The target was a DUF4258 domain-containing protein from a Syntrophomonadaceae bacterium.

Target sequence: MDIVVSQHAIKRYRKRTFSFDQSDQEVEALLANVVQKGQILSRRPGDVWELKYRDSYVVVDIDIDSDKVTVITFLGDQVYRRWAKKKEIMPRYVPRKVAR

Starting antibody Fv (numbered sequentially along each chain, with H: marking heavy-chain residues, L: light-chain residues and no prefix the target's): VH: EVKLVESGGGLVKPGGSLKLSCAASGFDIKKKVMSWVRQTADKRLEWVASIEPEGTIYYSGSVKGRFTISRDIARNILYLQMSSLRSEDTAMYYCARMDEFFKVFSYWGQGTLVTVSA VL: DVVVTQTPLSLPVSLGDQASISCRSSQSLLDSNGLNDLEWYLQKPGQSPKLLIYKASNRHSGVPDRFSGSGSGTDFTLKISRVEAEDLGVYYCFQSYGDPFTFGGGTKLEIK

Structure prediction before any mutation:
Amino acid sequence: MDIVVSQHAIKRYRKRTFSFDQSDQEVEALLANVVQKGQILSRRPGDVWELKYRDSYVVVDIDIDSDKVTVITFLGDQVYRRWAKKKEIMPRYVPRKVAR
Amino acid sequence: EVKLVESGGGLVKPGGSLKLSCAASGFDIKKKVMSWVRQTADKRLEWVASIEPEGTIYYSGSVKGRFTISRDIARNILYLQMSSLRSEDTAMYYCARMDEFFKVFSYWGQGTLVTVSA
Amino acid sequence: DVVVTQTPLSLPVSLGDQASISCRSSQSLLDSNGLNDLEWYLQKPGQSPKLLIYKASNRHSGVPDRFSGSGSGTDFTLKISRVEAEDLGVYYCFQSYGDPFTFGGGTKLEIK
Repeated sequence: MDIVVSQHAIKRYRKRTFSFDQSDQEVEALLANVVQKGQILSRRPGDVWELKYRDSYVVVDIDIDSDKVTVITFLGDQVYRRWAKKKEIMPRYVPRKVAR
Repeated sequence: EVKLVESGGGLVKPGGSLKLSCAASGFDIKKKVMSWVRQTADKRLEWVASIEPEGTIYYSGSVKGRFTISRDIARNILYLQMSSLRSEDTAMYYCARMDEFFKVFSYWGQGTLVTVSA
Repeated sequence: DVVVTQTPLSLPVSLGDQASISCRSSQSLLDSNGLNDLEWYLQKPGQSPKLLIYKASNRHSGVPDRFSGSGSGTDFTLKISRVEAEDLGVYYCFQSYGDPFTFGGGTKLEIK
């Protein structure tokens, strides 16, 4: 399995964790580890998947034919994600889940 | 371009041995999960064996102890050494590459025929 | 062993018909990620099998949207909304949840 980390994901990692003293290679290794050890949370449109490993959340593109996974972006840690979810959406009801 | 070419099939008597080869090109077999899958005359498919990049090996119960999967990484060849062959081992043997993330067979060869007959 | 059982074994159709193929597992295929470890493969005449649907409901790249997979746990269905000539062949379900990996017995889709 070939794992590719985009420059966008590296920039998002630094911005959303305030970690500016790590090299690109160190950030690449951290995000690649989410692919290798992470748990699938959901599928997004366009063959795109959300993964989690410990406190790291990423969006990946998975190409079965090339056996390649591209880390498209870093969604943040648990603290950032709770803040973003709260700011973005504060629903008064829980939406009914689509069972399909 | 990913390509898998099986060879080494043929006619063999019960109790005999045969070694199958799968020549791979377009990728490095040491980096991929490689498998053997067989198809009997009634078109049933049976997974036979798999080898992971790190060398972990899995066999189906029907072949365990009789078949050995192995690799020649330098030549990029997957092998299946078959021993103590039985008539029920008669099949078309496919070499297949499995996607690591989803564990699905993304590439198959064209197969090599093994016939076990008195 | 995990056993997957396909019905029907033979499915004669006219072009343009809807086709429906069932796969039933002897135990749940739902993994710890909440995905069902069930695939659908098609083997066209004279060809090797090819992946159609992975994890019960996800179409592989290049597979037409007239193919759809559904189901969870033990009961799974492959549907073809409008059968075309290129869809003829043998369909297999496959599970990779348990050791050993096992295929269904196949369903031959053929013209009436």

Nothing was measured at the bench, and all structures and outcomes described here are computational predictions.

## H:R97Q + H:D99G

The double mutant H:R97Q + H:D99G severely underperformed in silico against the starting design, which remained the reference. In CDR-H3, H:R97 had hydrogen-bonded to the D65 backbone, while H:D99 had rested against I64, close to the like-charged D67. The mutant could not be placed reliably on the target, and neither substitution could be blamed individually.

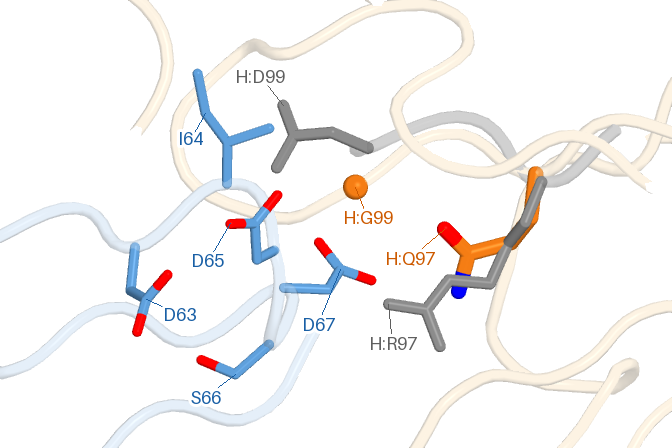
H:R97Q + H:D99G overlaid on the reference pose near I64, D65 and D67, with old side chains in gray, new ones in orange and target residues in blue. Only one of the repeated predictions is pictured each time, with dashes for its possible hydrogen bonds; the description keeps to bonds found in a majority of the models.

## H:F102Y

With H:F102Y, the modelled interface deteriorated sharply. This CDR-H3 phenylalanine had packed against W49, I62 and I64, whereas the tyrosine mutant had no dependable binding mode. These nonpolar surroundings probably had little tolerance for a polar group, even a single hydroxyl.

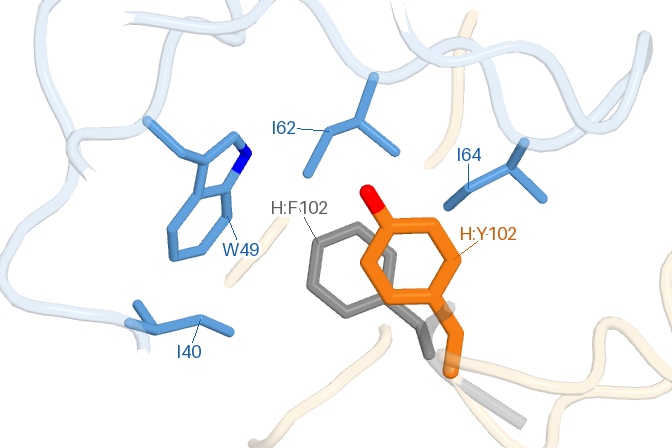
H:F102Y overlaid on the reference pose, with W49, I62 and I64.

## H:F101M

H:F101M, at the adjacent position, was predicted to be harmless but no better, and the reference was kept. Methionine preserved the phenylalanine's contacts with M1, I40, L51 and I62 and also reached V69. Nearby, H:F102 gained contact with I40, and H:E100 lost its backbone hydrogen bond to D67. A flexible hydrophobic chain could apparently stand in for the ring.

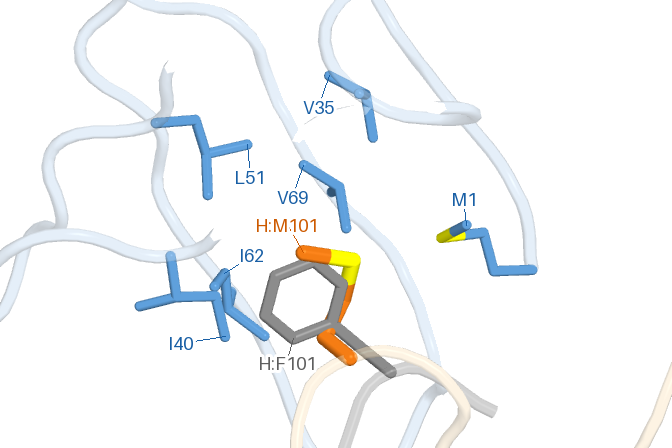
H:F101M among M1, I40, L51, I62 and V69.

## H:F101D

Predicted binding was far weaker for H:F101D, which yielded no credible complex. Aspartate is short and charged, so it would probably cover little of the surface formed by M1, I40, L51 and I62 and be costly to bury there.

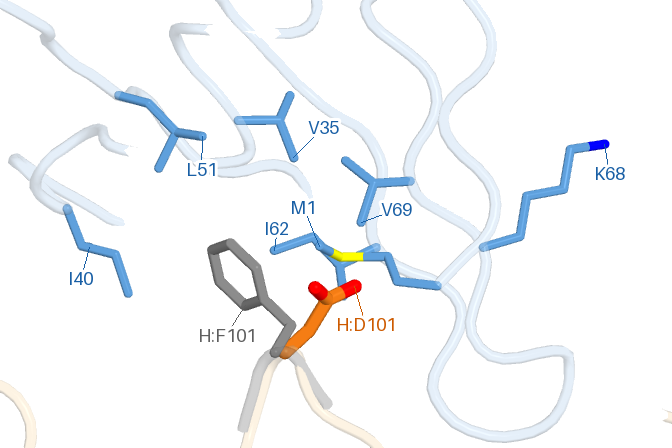
H:F101D overlaid on the reference pose, with M1, I40, L51 and I62.

## H:E100G

H:E100G outperformed the starting design in silico and became the reference. The CDR-H3 glutamate had packed on M1 and hydrogen-bonded to its backbone, but had also held a negative charge near D67. Glycine gave up the M1 contacts while keeping the main-chain hydrogen bond to D67, and H:F101 gained contact with V69. Relief of charge repulsion, perhaps with added loop flexibility, seemed to outweigh the loss.

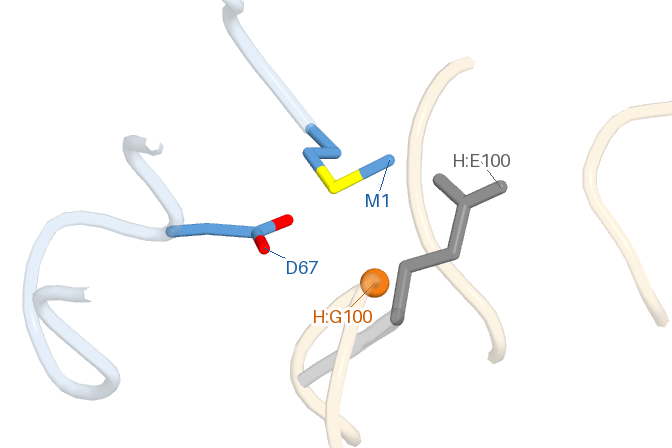
H:E100G beside M1 and D67.

## H:K32R

The modelled interface improved with H:K32R in CDR-H1, and this substitution was carried forward. Lysine had packed against D67 and formed a salt bridge with it. Arginine kept both interactions and added a salt bridge to D2 and a hydrogen bond to the D67 backbone, while H:K31 gained a main-chain hydrogen bond with M1. The broad guanidinium group was probably better able to span the acidic residues.

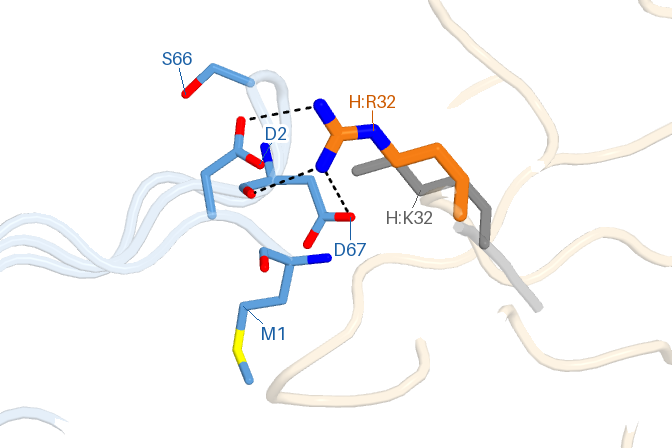
H:K32R with M1, D2 and D67.

## L:Y54W

L:Y54W was predicted to be very harmful. The light-chain framework tyrosine had lain against W49 and I64, but with tryptophan the antibody had no well-defined position on the target. The larger ring system may have fitted poorly in a space suited to tyrosine.

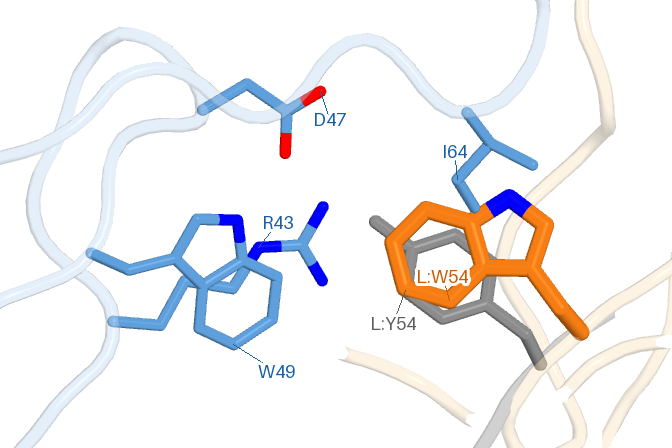
L:Y54W near R43, W49 and I64.

## H:K31F + H:R97K

Predicted binding was essentially unchanged by H:K31F + H:R97K, and the pair was not adopted. H:F31 made no consistent target contact, losing the main-chain bond to M1, while H:K97 exchanged the hydrogen bond to the D65 backbone for a salt bridge with D67. H:R32 also lost its bonds to D2 and the D67 backbone. Gains and losses may have cancelled.

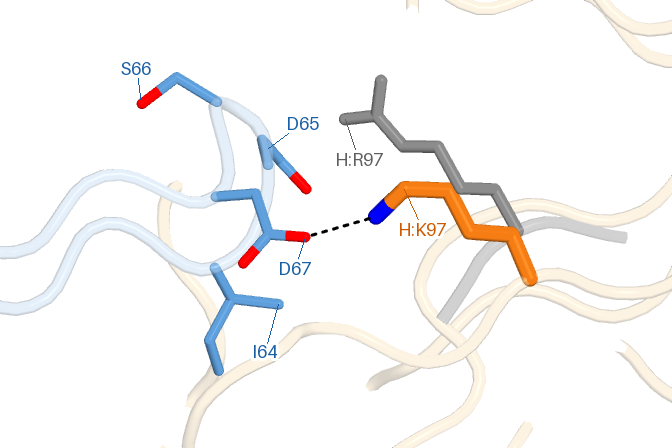
H:R97K beside D65 and D67.

## H:F101Y

H:F101Y performed on a par with the reference in silico and did not replace it. Tyrosine retained the contacts that phenylalanine by then made with M1, V35, I40, I62 and V69, losing only L51. This position therefore seemed to have room for a hydroxyl, unlike H:102.

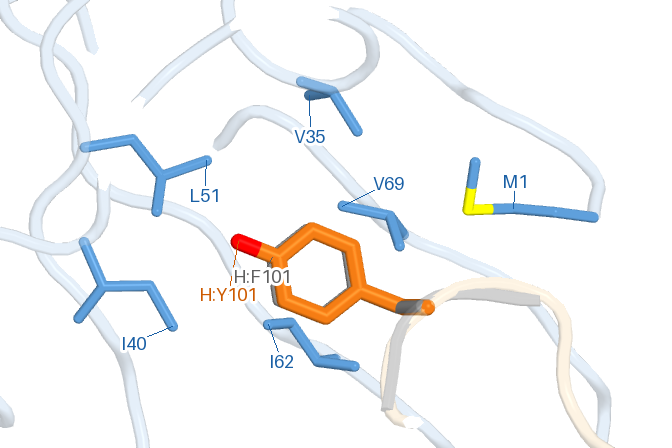
H:F101Y among M1, V35, I40, L51, I62 and V69.

## H:F101W + L:H60Y

Combining H:F101W + L:H60Y made the modelled interface much worse, leaving no trustworthy pose. H:F101 had occupied the hydrophobic patch around I40 and I62, and L:H60 in CDR-L2 had packed on I64 and hydrogen-bonded to D65. Either larger side chain could have caused crowding, but their effects were not separated.

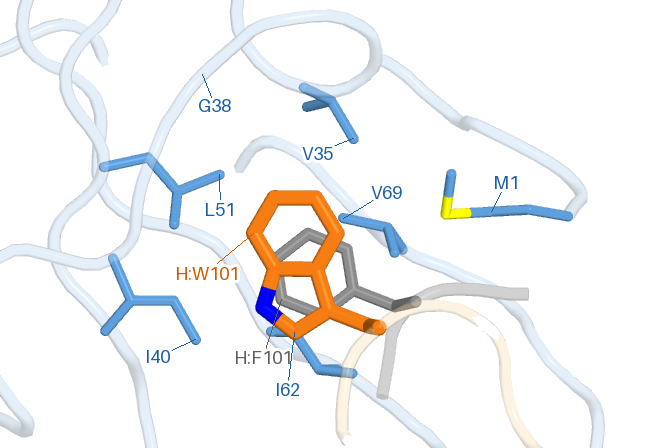
H:F101W with M1, V35, I40, L51, I62 and V69.

## H:D99R

H:D99R fell far short of the reference in silico. The aspartate had sat against I64 and near D67, so a positive charge might have seemed suitable, yet no reliable complex emerged. Arginine was possibly too long for this site, whatever its electrostatic advantage.

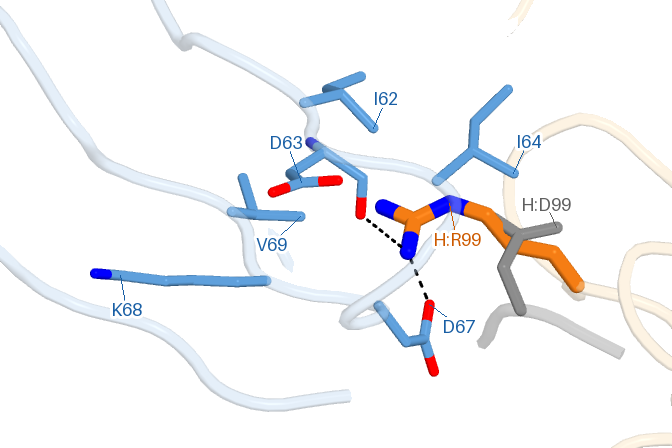
H:D99R near I62, I64 and D67.

## H:R97L

H:R97L was predicted to be neutral, and the reference stood. Leucine made no persistent contact in place of arginine's hydrogen bond to the D65 backbone, and H:R32 lost its bonds to D2 and the D67 backbone. The contacts did not explain why these losses were tolerated, but arginine appeared dispensable at H:97.

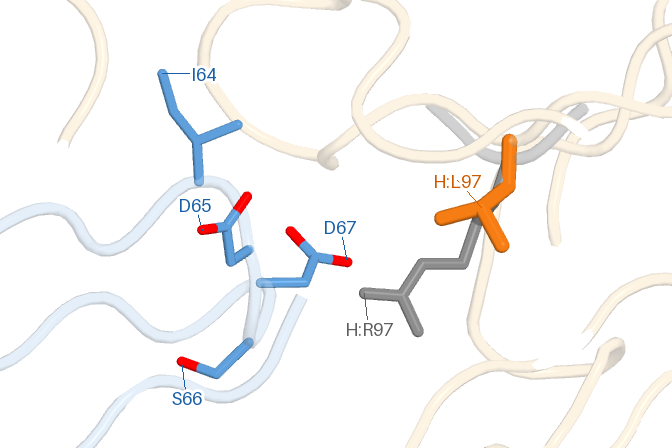
H:R97L beside D65 and D67.

## H:R97Y

For H:R97Y, predicted binding was weaker. Tyrosine only grazed D65, and H:Y107 also lost its hydrogen bond to the D65 backbone. H:R32 shifted from D2 and the D67 backbone to the S66 backbone, H:K31 paired with D2, and H:S106 met I64. Since leucine had been tolerated, the likelier cause was the rigid ring disturbing its neighbours rather than the loss of arginine.

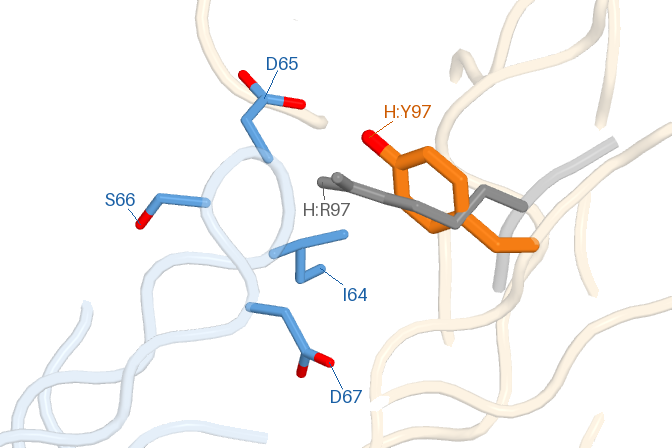
H:R97Y beside I64, D65, S66 and D67.

## H:D99L + L:Y54P

The mutant H:D99L + L:Y54P was predicted to be highly damaging and gave no convincing pose. Both original residues had touched I64, and L:Y54 had also packed on W49. Leucine offered no side-chain hydrogen bonding near D67, while proline removed an aromatic surface and constrained the backbone. Either could have been responsible.

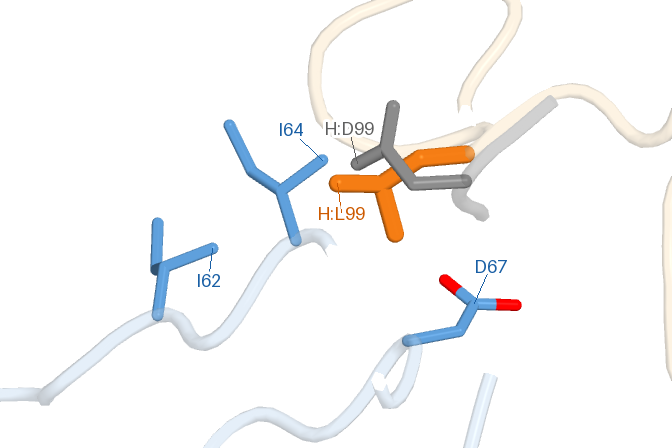
H:D99L with I62, I64 and D67.

## L:Y54D

The modelled interface deteriorated greatly under L:Y54D, to the point that the binding mode was unresolved. A small carboxylate was presumably a poor replacement for the ring against W49 and I64. Together with the tryptophan result, this suggested that both shape and nonpolar surface mattered here.

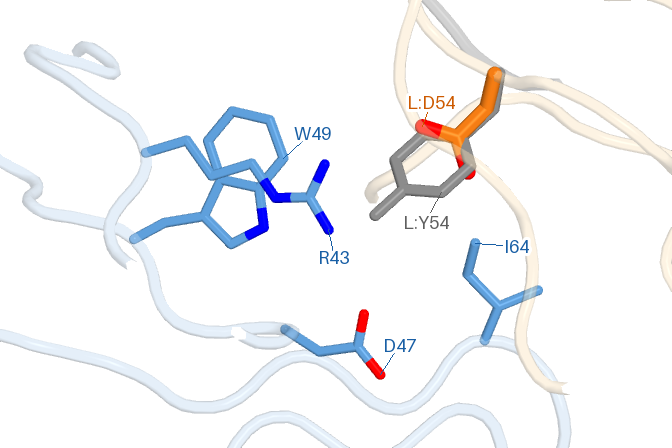
L:Y54D overlaid on the reference pose, with R43, D47, W49 and I64.

## H:G100D + L:Y54A

H:G100D + L:Y54A underperformed by a wide margin in silico, again without a secure pose. Aspartate returned a negative charge to the position whose backbone had bonded to D67, and alanine removed the ring that had met W49 and I64. Both were plausible liabilities, though neither was tested alone.

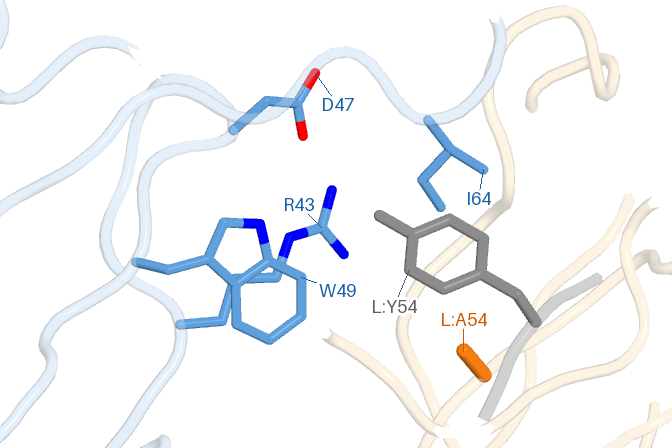
L:Y54A near R43, W49 and I64.

## H:F102E

Much weaker binding was predicted for H:F102E. Glutamate put a charge where phenylalanine had packed against W49, I62 and I64, and no plausible complex was obtained. As with tyrosine, the result was consistent with a site that rejected polar groups.

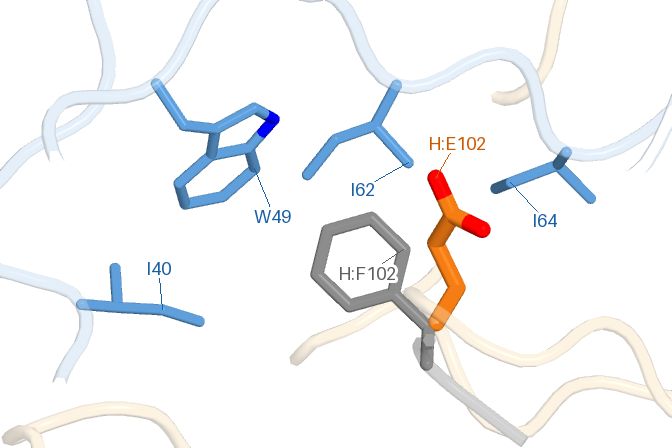
H:F102E overlaid on the reference pose, with W49, I62 and I64.

## H:D99N + L:P100V

H:D99N + L:P100V was predicted to be helpful, and the mutant became the reference. Asparagine kept aspartate's packing on I64, removed the like charge beside D67, and hydrogen-bonded to both D67 and the I64 backbone. Neither proline nor valine at L:100, in CDR-L3, contacted the target consistently. The contacts thus pointed to the amide, which is similar in size to aspartate but can donate hydrogen bonds, although an indirect contribution from valine could not be excluded.

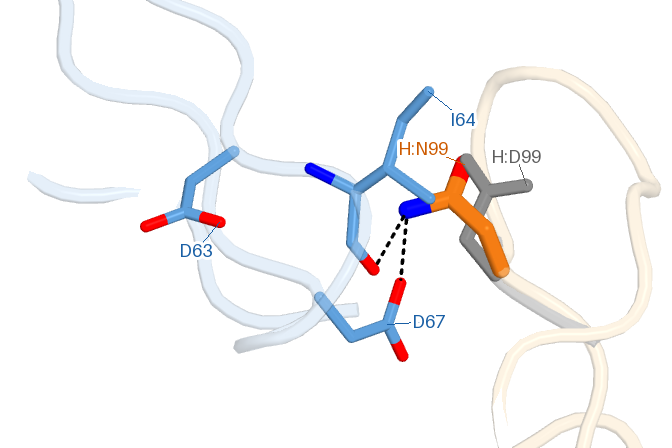
H:D99N with D63, I64 and D67.

## What the predictions favored

The best design carried H:K32R + H:D99N + H:E100G + L:P100V. It far outperformed the starting design in silico, and its interface was modelled with confidence.

Final sequence: VH: EVKLVESGGGLVKPGGSLKLSCAASGFDIKKRVMSWVRQTADKRLEWVASIEPEGTIYYSGSVKGRFTISRDIARNILYLQMSSLRSEDTAMYYCARMNGFFKVFSYWGQGTLVTVSA VL: DVVVTQTPLSLPVSLGDQASISCRSSQSLLDSNGLNDLEWYLQKPGQSPKLLIYKASNRHSGVPDRFSGSGSGTDFTLKISRVEAEDLGVYYCFQSYGDVFTFGGGTKLEIK

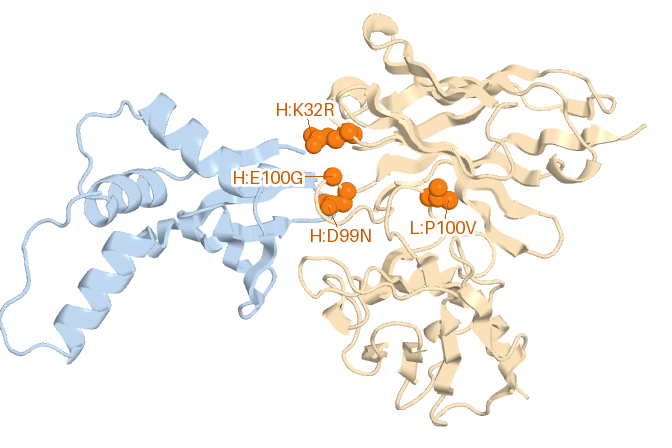
The whole final complex, with the target in pale blue, the binder in pale orange and side chains that differ from the start as orange spheres.

The predictions favored a binder that covered the target's hydrophobic surface with well-fitted side chains. H:101, facing M1, V35, I40, L51, I62 and V69, accepted phenylalanine, methionine or tyrosine, but not aspartate. The region around W49 and I64 was stricter: H:F102 tolerated neither tyrosine nor glutamate, and L:Y54 tolerated neither tryptophan nor aspartate. L:N33 on I40, L:N58 on R43, and L:H60 and H:Y107 on D65 supplied further hydrogen bonds, though none was varied alone.

Around the acidic D2 and D67, the predictions favored hydrogen-bond donors and less negative charge: arginine at H:32, glycine at H:100 and, with the caveat that it arrived alongside L:P100V, asparagine at H:99. H:97 was more permissive, accepting leucine as well as arginine. The features to avoid were carboxylates on the hydrophobic surface or close to D67, a hydroxyl at H:102, and ill-fitting bulk such as tyrosine at H:97 or arginine at H:99, even where the charge looked complementary.